# Shaping a nanobody against an AMMECR1 domain protein

The target is an AMMECR1 domain-containing protein from Spirochaetaceae: MVCRALRRELLGYSRGLLEESLLGVPAPPLPRGDALLEEKRGLFVTLRLQGALRGCIGRIVAEVALPETLRHCTLEAAFGDRRFSPLTGEELSMLTIEHSLLSPPRPLAKAENLRLGVDGVIFSLGGARSVFLPEVALEQGWDTRALLEALARKAGLSPRAWRDSGARFQVFQTCHYGEDDRG

The starting binder is a 124-residue nanobody: QVQLVESGGGSVQAGGSLRLSCAASGSVSRIIAMAWFRQAPGKGREGVAVIGSVAYEADAVKGRFTISQDNAKNTLYLQMNSLKPEDTAMYYCAADVSGPGNWFEDGGELFDYWGQGTQVTVSS

Predicted starting complex, target first:
């Protein structure tokens, strides 16, 4: 869980990084004062322009502490999302910033215990790997079996590969918050 | 539900050209971006080109490959010129409806829909 004060500070950091990059103002202060800031947490930064998607970049598994992951994902969502042109300074006043913070992935011993709409899932077998975010199964109308078969196909394997004794699963959850939240 | 069907693959000599097509059907109005990926034997899948609000081609193919689309026909194209043996791969069409744009760096890990692929073979 991310408390409301920390959510505001992290969102302020993302906005400050964009203002630094686009307006030439001083870098925002690093977030501090919370143990979460030392964690290697997956994170997505979503930028919206008057409600429409303007950029979205993230990490499911982070290799560095949260402020650096947030810095990278913020700047890449603004300037490196190949679906869009780079963000401009004129867009800042109409832009909203959202974050999705991921829990650390944990092993899932039994694939049938996956919670549709709650768990994101990482599948691995040998050198093959695939992932779905928590909402995907509900958006597709999949039950658990259909999700697991799709996960295997996405990894380039037969749909039945999820049953292989070597198949491994990890799960994670997401916490969503944004500048338009009242809370 | 989105279905993607690729066509236009084949064999050519180095320096030749091919044009790949991908027909999209189903809930196509939900598509945010479409892309081409490729995978050579024994290698990871890599992004080739994407089109959303703008078009982008990966550095390895920039100037030789051009992504385009015909929205009236819901068809994505990849014009491939000056082909090299290194371009030999299975080429996949993919569509994104859910949002994250990491796909060039992650081999399309977060793309939602995929075609079956079409083989491109470039002989020296």
């Amino acid at each position: 869980m991310v408390c409301r004060a920390l959510r505001r500070e992290l969102l302020g950091y993302s906005r400050g990084l964009l203002e630094e990059s686009l307006l030439g103002v001083p870098a925002p202060p690093l977030p501090r004062g919370d143990a979460l800031l030392e964690e290697k947490r997956g994170l997505f930064v979503t930028l919206r322009l008057q409600g429409a998607l303007r950029g979205c970049i993230g990490r499911i598994v982070a290799e560095v502490a949260l402020p650096e992951t947030l810095r990278h994902c913020t700047l890449e969502a603004a300037f490196g999302d190949r679906r869009f042109s780079p963000l401009t300074g004129e867009e800042l006043s109409m832009l909203t910033i959202e974050h999705s913070l991921l829990s650390p992935p944990r092993p899932l011993a039994k694939a049938e215990n996956l919670r549709l709409g709650v768990d994101g899932v990482i599948f691995s077998l040998g050198g093959a790997r695939s992932v779905f975010l928590p909402e995907v199964a509900l958006e597709q109308g999949w039950d658990t079996r259909a999700l697991l078969e799709a996960l295997a196909r996405k990894a380039g394997l037969s749909p039945r590969a999820w049953r292989d004794s070597g198949a491994r699963f990890q799960v994670f959850q997401t916490c969503h918050y944004g500048e338009d939240d009242r809370g | 539900q989105v279905q993607l069907v690729e066509s236009g693959g084949g064999s050519v000599q180095a320096g030749g050209s091919l044009r790949l097509s991908c027909a999209a059907s189903g809930s196509v109005s939900r598509i945010i971006a479409m892309a081409w990926f490729r995978q050579a034997p024994g290698k990871g899948r890599e992004g080739v080109a994407v089109i959303g609000s703008v078009a982008y081609e990966a550095d390895a193919v920039k100037g030789r490959f051009t992504i385009s689309q015909d929205n009236a026909k819901n068809t994505l194209y990849l014009q491939m010129n000056s082909l090299k043996p290194e371009d030999t791969a299975m080429y996949y069409c993919a569509a994104d409806v859910s949002g994250p744009g990491n796909w060039f760096e992650d081999g399309g890990e977060l793309f939602d829909y995929w075609g079956q692929g079409t083989q491109v073979t470039v002989s020296s």

The target's site combines a hydrophobic patch (Phe44, Cys56, Leu133), exposed backbone around Gly58, and a positively charged loop carrying Arg82 and Arg83. The nanobody's CDR2 loop lies against those arginines, while its CDR3 loop covers the patch and reaches the target's Arg129, Gln140 and Lys154.

Every structure and outcome here is a computed prediction, and nothing has been measured in an assay. Residues are numbered sequentially along each chain, without an antibody numbering scheme. Each round mutates the best nanobody so far, called the reference.

## Round 1: Gly52 and Leu110

The binder's Gly52 grazes target Arg83, and its Leu110 rests on target Phe44, Ile60 and Leu133. Is alanine in place of Gly52, with valine in place of Leu110, expected to enhance or reduce affinity?

Result: Expected to reduce it greatly. The variant has no reliable modelled pose, so contacts cannot explain the loss, and neither mutation can be singled out.

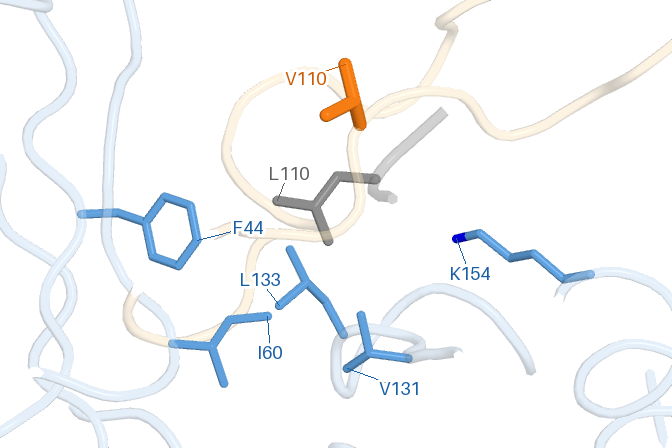
Valine in place of Leu110, overlaid on the earlier pose near target Phe44, Ile60 and Leu133, with the old side chain gray, the new one orange and target residues blue. Only one of the repeated predictions is pictured each time, with dashes for its possible hydrogen bonds; some don't hold up in repeat predictions, and the text doesn't count them.

## Round 2: Gly101

In CDR3, Gly101 hydrogen-bonds backbone to backbone with target Cys56. Is valine in place of Gly101 predicted to be beneficial, detrimental or neutral?

Result: Highly detrimental, by prediction. No dependable pose emerges. Glycine needs little room and allows unusual backbone angles, so a branched side chain may crowd or distort the loop.

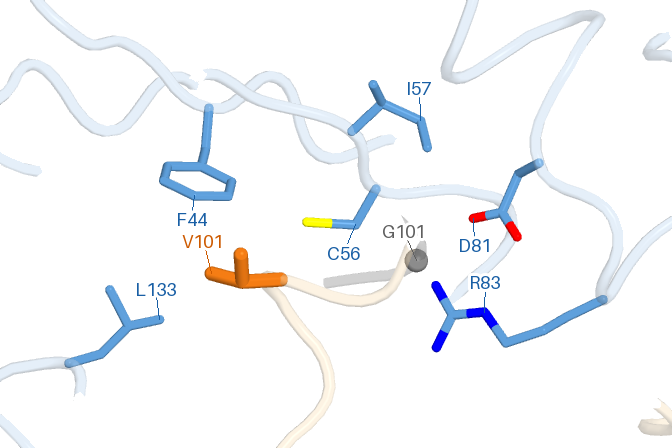
Valine in place of Gly101, overlaid on the earlier pose near target Cys56, Ile57 and Arg83.

## Round 3: Pro100 and Tyr113

The binder's Pro100 sits on the hydrophobic patch, and its Tyr113 touches and hydrogen-bonds to target Gln140. Which way, if any, would lysine in place of Pro100 and phenylalanine in place of Tyr113 move binding?

Result: Upward in the model, and this becomes the reference. Lys100 keeps the patch contacts and adds a salt bridge to target Glu135. Phe113 gives up the hydrogen bond but lies against target Gln140 and Trp142. Either the charge pairing or the aromatic packing could be responsible.

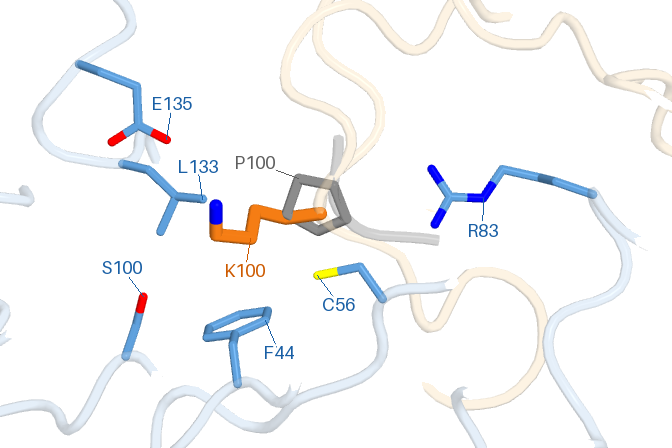
Lysine in place of Pro100, with target Phe44, Cys56, Leu133 and Glu135.

## Round 4: Gly101 and Leu110

The binder's Gly101 now bonds to the backbone of target Cys56 and Gly58, while its Leu110 contacts target Phe44 and Leu133. Does a variant with tyrosine in place of Gly101 and isoleucine in place of Leu110 at least match the reference?

Result: No, its predicted binding falls far short. Tyr101 trades the backbone bonds for contact with target Ile57 and Arg83, and Ile110 loses target Leu133. Either loss could matter.

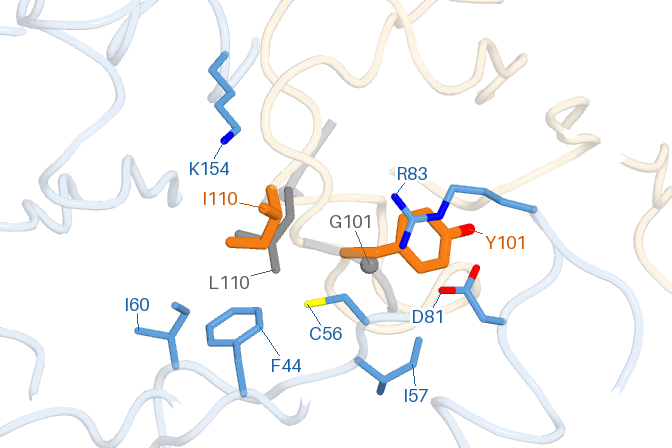
Tyrosine in place of Gly101 and isoleucine in place of Leu110, with target Phe44, Ile57 and Arg83.

## Round 5: Ser53

In CDR2, Ser53 touches target Phe84 and bonds to the backbone of target Arg83 through its own backbone and hydroxyl. With alanine in place of Ser53, is predicted binding stronger or weaker?

Result: Neither; it is computed to be about equal, and the reference stays. Ala53 keeps the backbone bond and packing, suggesting that the hydroxyl is dispensable. The binder's Gly101 also loses its bond to target Cys56, at no evident cost.

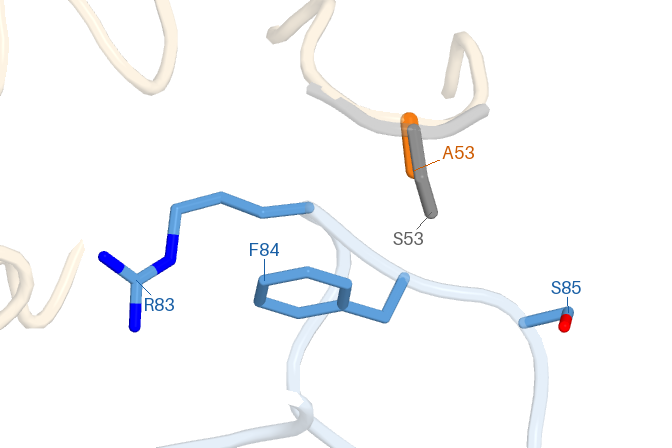
Alanine in place of Ser53, with target Arg83, Phe84 and Ser85.

## Round 6: Asn102

In CDR3, Asn102 leans on target Ile57 and hydrogen-bonds to the backbone of target Gly58. A quick check on tyrosine in place of Asn102: gain, loss or wash?

Result: A large predicted loss. Tyr102 only skims those residues, the pose shifts, and binder Phe111 loses its bond to target Lys154. The bulky ring probably cannot replace a compact amide against the target's backbone.

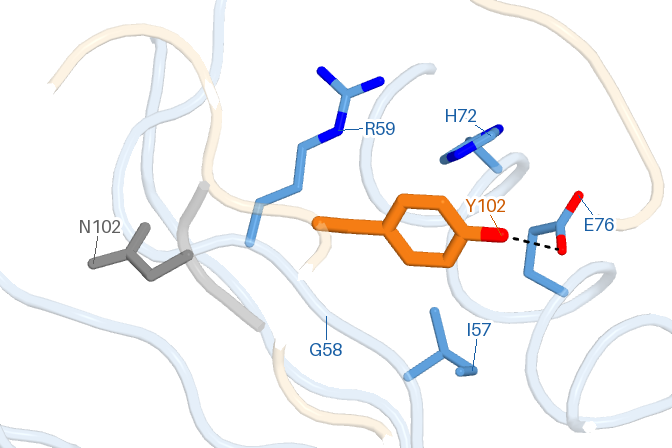
Tyrosine in place of Asn102 near target Ile57 and Gly58, with the old binder overlaid on the new pose.

## Round 7: Gly101 and Phe113

The binder's Gly101 bonds to target Cys56 and Gly58, and its Phe113 meets target Gln140 and Trp142. Should leucine in place of each enhance or reduce affinity?

Result: Expected to reduce it sharply. Leu101 keeps the backbone bonds and presses on target Ile57 and Arg83, while Leu113 retains only target Trp142. The pose moves, and binder Glu109 loses its salt bridge to target Arg129. Accommodating the leucines may disturb the wider interface.

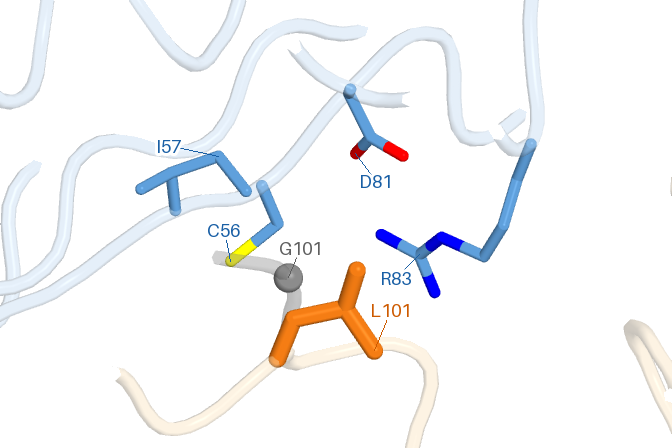
Leucine in place of Gly101, with target Cys56, Ile57 and Arg83.

## Round 8: Val54 and Gly99

The binder's Val54 and Gly99 bond to target Arg83 through their backbones, and Val54 also touches target Phe84 and Ser85. Which label suits glutamine in place of Val54 with methionine in place of Gly99: beneficial, detrimental or neutral?

Result: Detrimental in the model. Gln54 keeps the packing and bonds to the backbone of target Phe84, while Met99 merely brushes the target. Neither holds target Arg83 any longer, which may explain the decline.

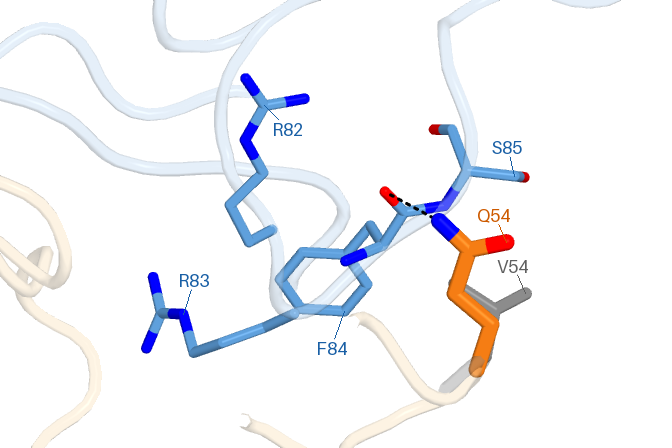
Glutamine in place of Val54, with target Arg83, Phe84 and Ser85.

## Round 9: Trp103

In CDR3, Trp103 lies against target Arg82. In what direction, if any, would phenylalanine in place of Trp103 move binding?

Result: Upward, by prediction, giving a new reference. The smaller ring makes no consistent target contact in this model, and binder Gly101 loses its bond to target Cys56. The contacts do not explain the gain.

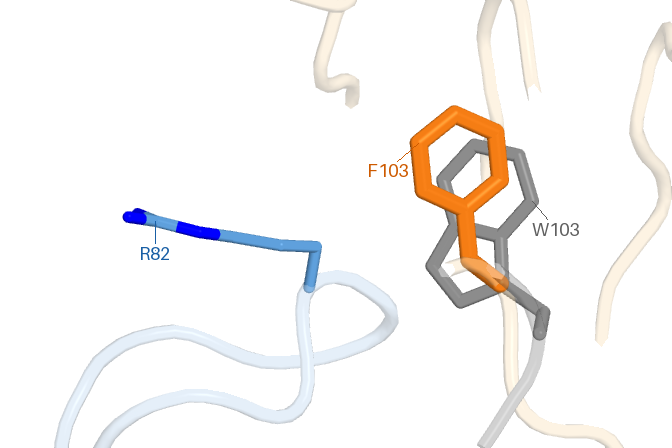
Phenylalanine in place of Trp103, with target Arg82.

## Round 10: Tyr56, Lys100 and Phe104

The binder's Tyr56 and Phe104 rest on target Arg82, while its Lys100 spans the hydrophobic patch and target Glu135. With aspartate in place of Tyr56, tryptophan in place of Lys100 and glutamate in place of Phe104, does the variant meet the reference's standard?

Result: Yes, and its predicted binding surpasses it, so all three mutations carry forward. Asp56 and Glu104 keep contact with target Arg82 and add salt bridges to it, and binder Glu57 and Asp59 now engage it too. Trp100 covers the patch without lysine's salt bridge. Acids around an arginine and a broad ring on a hydrophobic surface both make chemical sense, but their contributions cannot be separated.

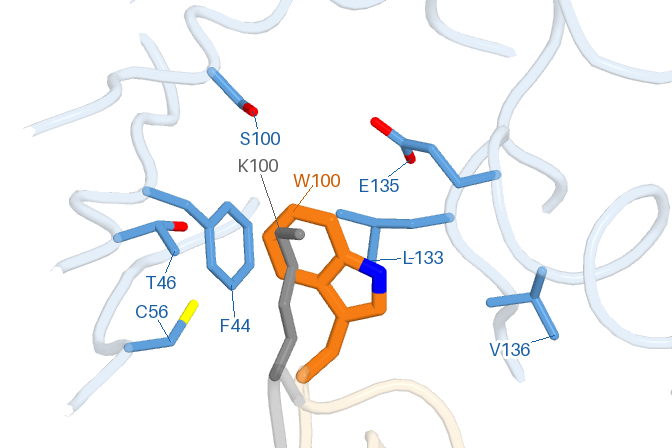
Tryptophan in place of Lys100, with target Phe44, Cys56, Leu133 and Glu135.

## Round 11: Val50 and Ala58

In CDR2, Val50 sits against target Arg82, which Ala58 scarcely reaches. With tryptophan in place of Val50 and glutamate in place of Ala58, is modelled binding stronger or weaker?

Result: Much weaker in the model. Trp50 keeps contact with target Arg82 and Glu58 forms a salt bridge to it, but binder Val54 and Glu57 lose their backbone bonds to the arginine loop. Added bulk or excess charge may upset an already close fit.

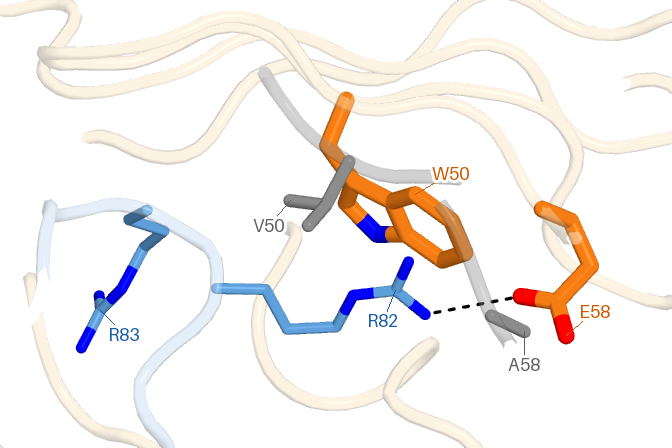
Tryptophan in place of Val50 and glutamate in place of Ala58, with target Arg82 and Arg83.

## Round 12: Gly101

In the current reference, the backbone of Gly101 bonds to target Arg83. Is leucine in place of Gly101, on its own, a gain, a loss or a wash?

Result: A large computed loss. Leu101 contacts target Ile57 and Arg83 without that bond, and salt bridges vanish from binder Asp59 to target Arg82 and from binder Glu105 to target Arg59. A side chain here seems to cost more than its packing returns.

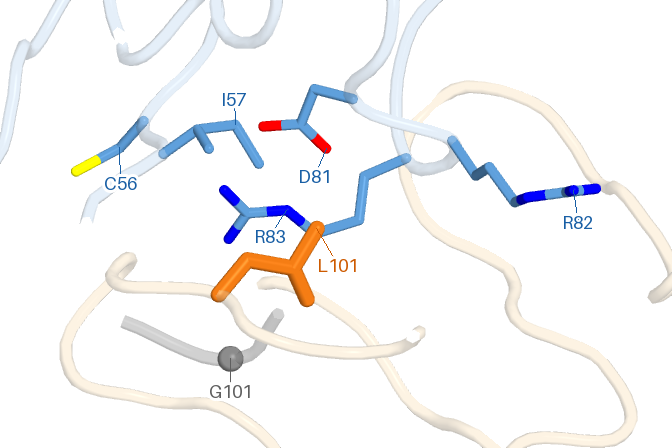
Leucine in place of Gly101, with target Ile57, Arg82 and Arg83.

## Round 13: Val54, Trp100 and Gly101

The binder's Val54 and Gly101 bond to target Arg83, Val54 also touches target Phe84 and Ser85, and binder Trp100 covers the patch. Together, would glycine in place of Val54, arginine in place of Trp100 and alanine in place of Gly101 enhance or reduce affinity?

Result: Expected to reduce it greatly. Arg100 keeps the patch and adds bonds to target Ser100 and Glu135, but Gly54 loses valine's packing and Ala101 loses the hydrogen bond. Earlier rounds make position 101 a suspect, though it is not isolated here.

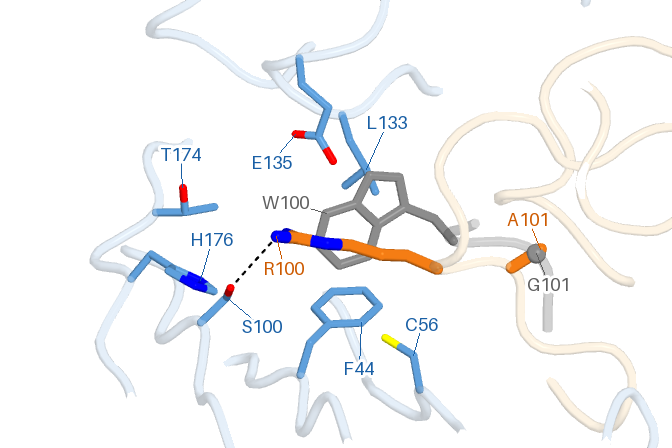
Arginine in place of Trp100 and alanine in place of Gly101, with target Phe44, Cys56, Ser100 and Glu135.

## Round 14: Arg30 and Ala58

In CDR1, Arg30 bonds to the backbone of target Glu139, while binder Ala58 grazes target Arg82. Are lysine in place of Arg30 and serine in place of Ala58 jointly beneficial, detrimental or neutral?

Result: Neutral by prediction, so the reference stays. Lys30 loses the bond, and Ser58 makes only glancing contact. That hydrogen bond probably contributes little.

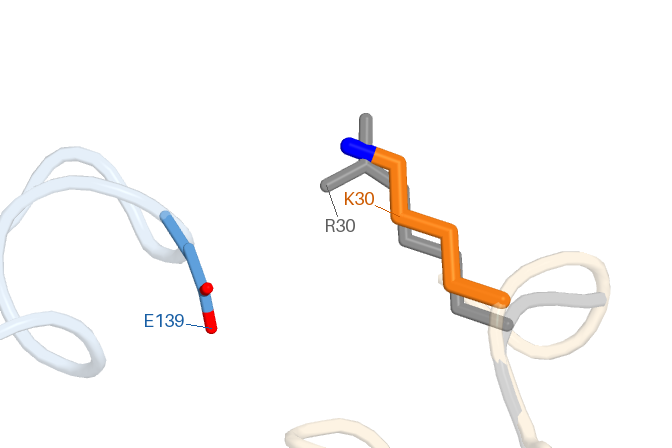
Lysine in place of Arg30, with target Glu139.

## Round 15: Gly101 and Asp112

The binder's Gly101 bonds to target Arg83, and its Asp112 lightly touches target Phe132, Val136 and Lys154. Which way, if any, would tryptophan in place of Gly101 and valine in place of Asp112 move binding?

Result: Far downward in the model. Trp101 bonds to the backbone of target Cys56 and presses on target Ile57 and Arg83, while Val112 settles against target Phe132 and Val136. The extra packing apparently cannot offset losing the glycine, the charge or both.

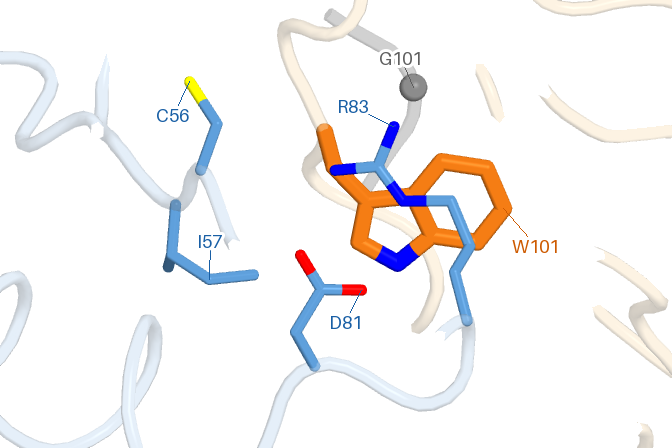
Tryptophan in place of Gly101, with target Cys56, Ile57 and Arg83.

## Round 16: Gly52, Ser53 and Glu104

The binder's Gly52 brushes target Arg83, its Ser53 hydrogen-bonds there, and its Glu104 pairs with target Arg82. Take asparagine in place of Gly52, threonine in place of Ser53 and leucine in place of Glu104: gain, loss or wash?

Result: A large predicted loss. Asn52 now lies against target Arg83, but Thr53 and binder Val54 no longer bond to it. Leu104 keeps contact but cannot form a salt bridge. Crowding in CDR2 and the missing charge are both plausible causes.

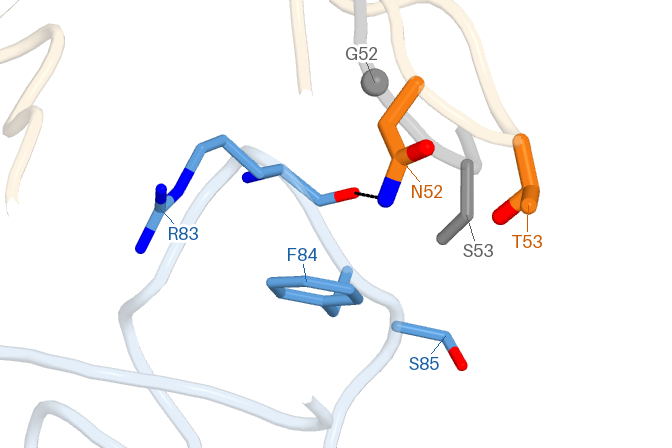
Threonine in place of Ser53 and asparagine in place of Gly52, with target Arg83, Phe84 and Ser85.

## Round 17: Asp112

The binder's Asp112 only skims target Phe132, Val136 and Lys154. Is a variant with asparagine in place of Asp112 at least as good as the reference?

Result: No, its predicted binding falls short. Asn112 makes the same faint contacts, while binder Arg30 and Gly101 lose their hydrogen bonds. The local contacts offer no explanation, though the acid may provide longer-range attraction to target Lys154.

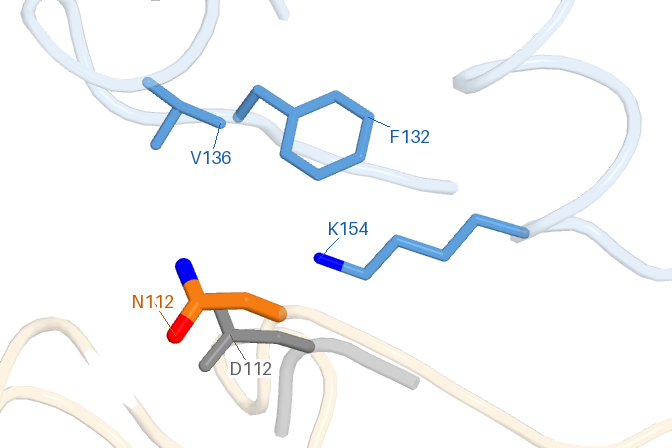
Asparagine in place of Asp112, with target Phe132, Val136 and Lys154.

## Round 18: Gly52 and Gly101

The binder's Gly52 grazes target Arg83, and its Gly101 bonds to it. With serine in place of Gly52 and leucine in place of Gly101, is predicted binding stronger or weaker?

Result: Far weaker, by prediction, with no trustworthy pose to inspect. Leu101 alone does great harm in round 12, so the serine's effect is unknown.

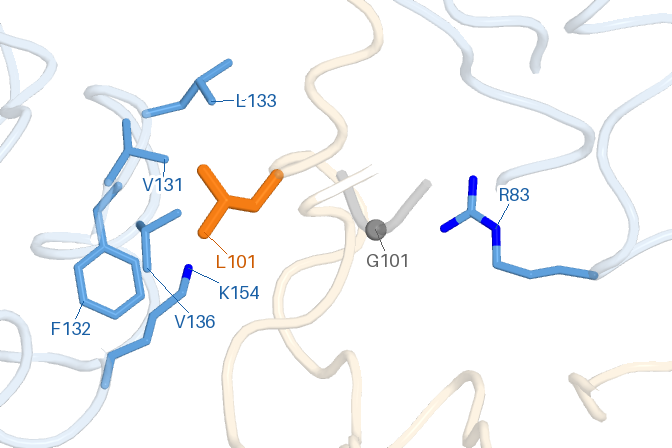
Leucine in place of Gly101, overlaid on the earlier pose, with target Arg83, Leu133 and Lys154.

## What this target wants from a binder

The best design comes from round 10 and is predicted to bind far better than the start. It carries Asp56, Trp100, Phe103, Glu104 and Phe113.

Its sequence is: QVQLVESGGGSVQAGGSLRLSCAASGSVSRIIAMAWFRQAPGKGREGVAVIGSVADEADAVKGRFTISQDNAKNTLYLQMNSLKPEDTAMYYCAADVSGWGNFEEDGGELFDFWGQGTQVTVSS

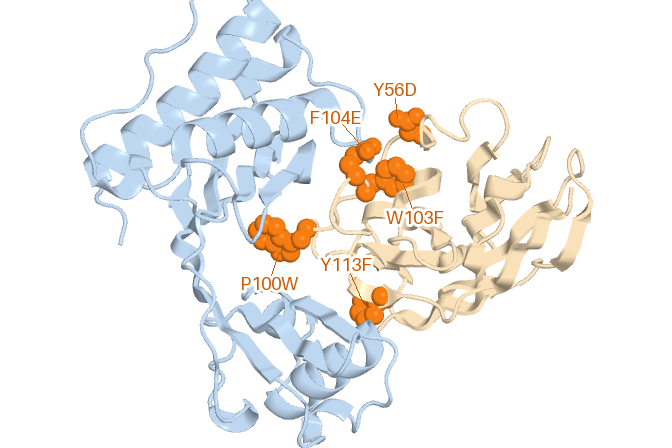
The whole final complex, with the target pale blue, the binder pale orange and side chains that differ from the start as orange spheres.

The predictions favor acids around the target's arginines. Binder Asp56, Asp59 and Glu104 pair with target Arg82, while binder Asp96, Glu105 and Glu109 meet target Arg83, Arg59 and Arg129, respectively. They also favor covering the hydrophobic patch, here with binder Trp100 and Leu110, and placing Phe113 beside target Trp142, although none of these choices is tested alone.

Single mutations give firmer evidence for glycine at binder position 101, asparagine over tyrosine at 102, aspartate over asparagine at 112, and phenylalanine over tryptophan at 103, where the ring touches target Arg82 in the final model. The binder's Arg30 and Ser53 appear to tolerate lysine and alanine, respectively.

Above all, the predictions argue against a side chain at binder position 101. More tentatively, they discourage extra bulk at 50 and 52, and mutations that break CDR2's backbone bonds to target Arg83. A new contact seems to be worth little if it unsettles the loops that hold the interface together.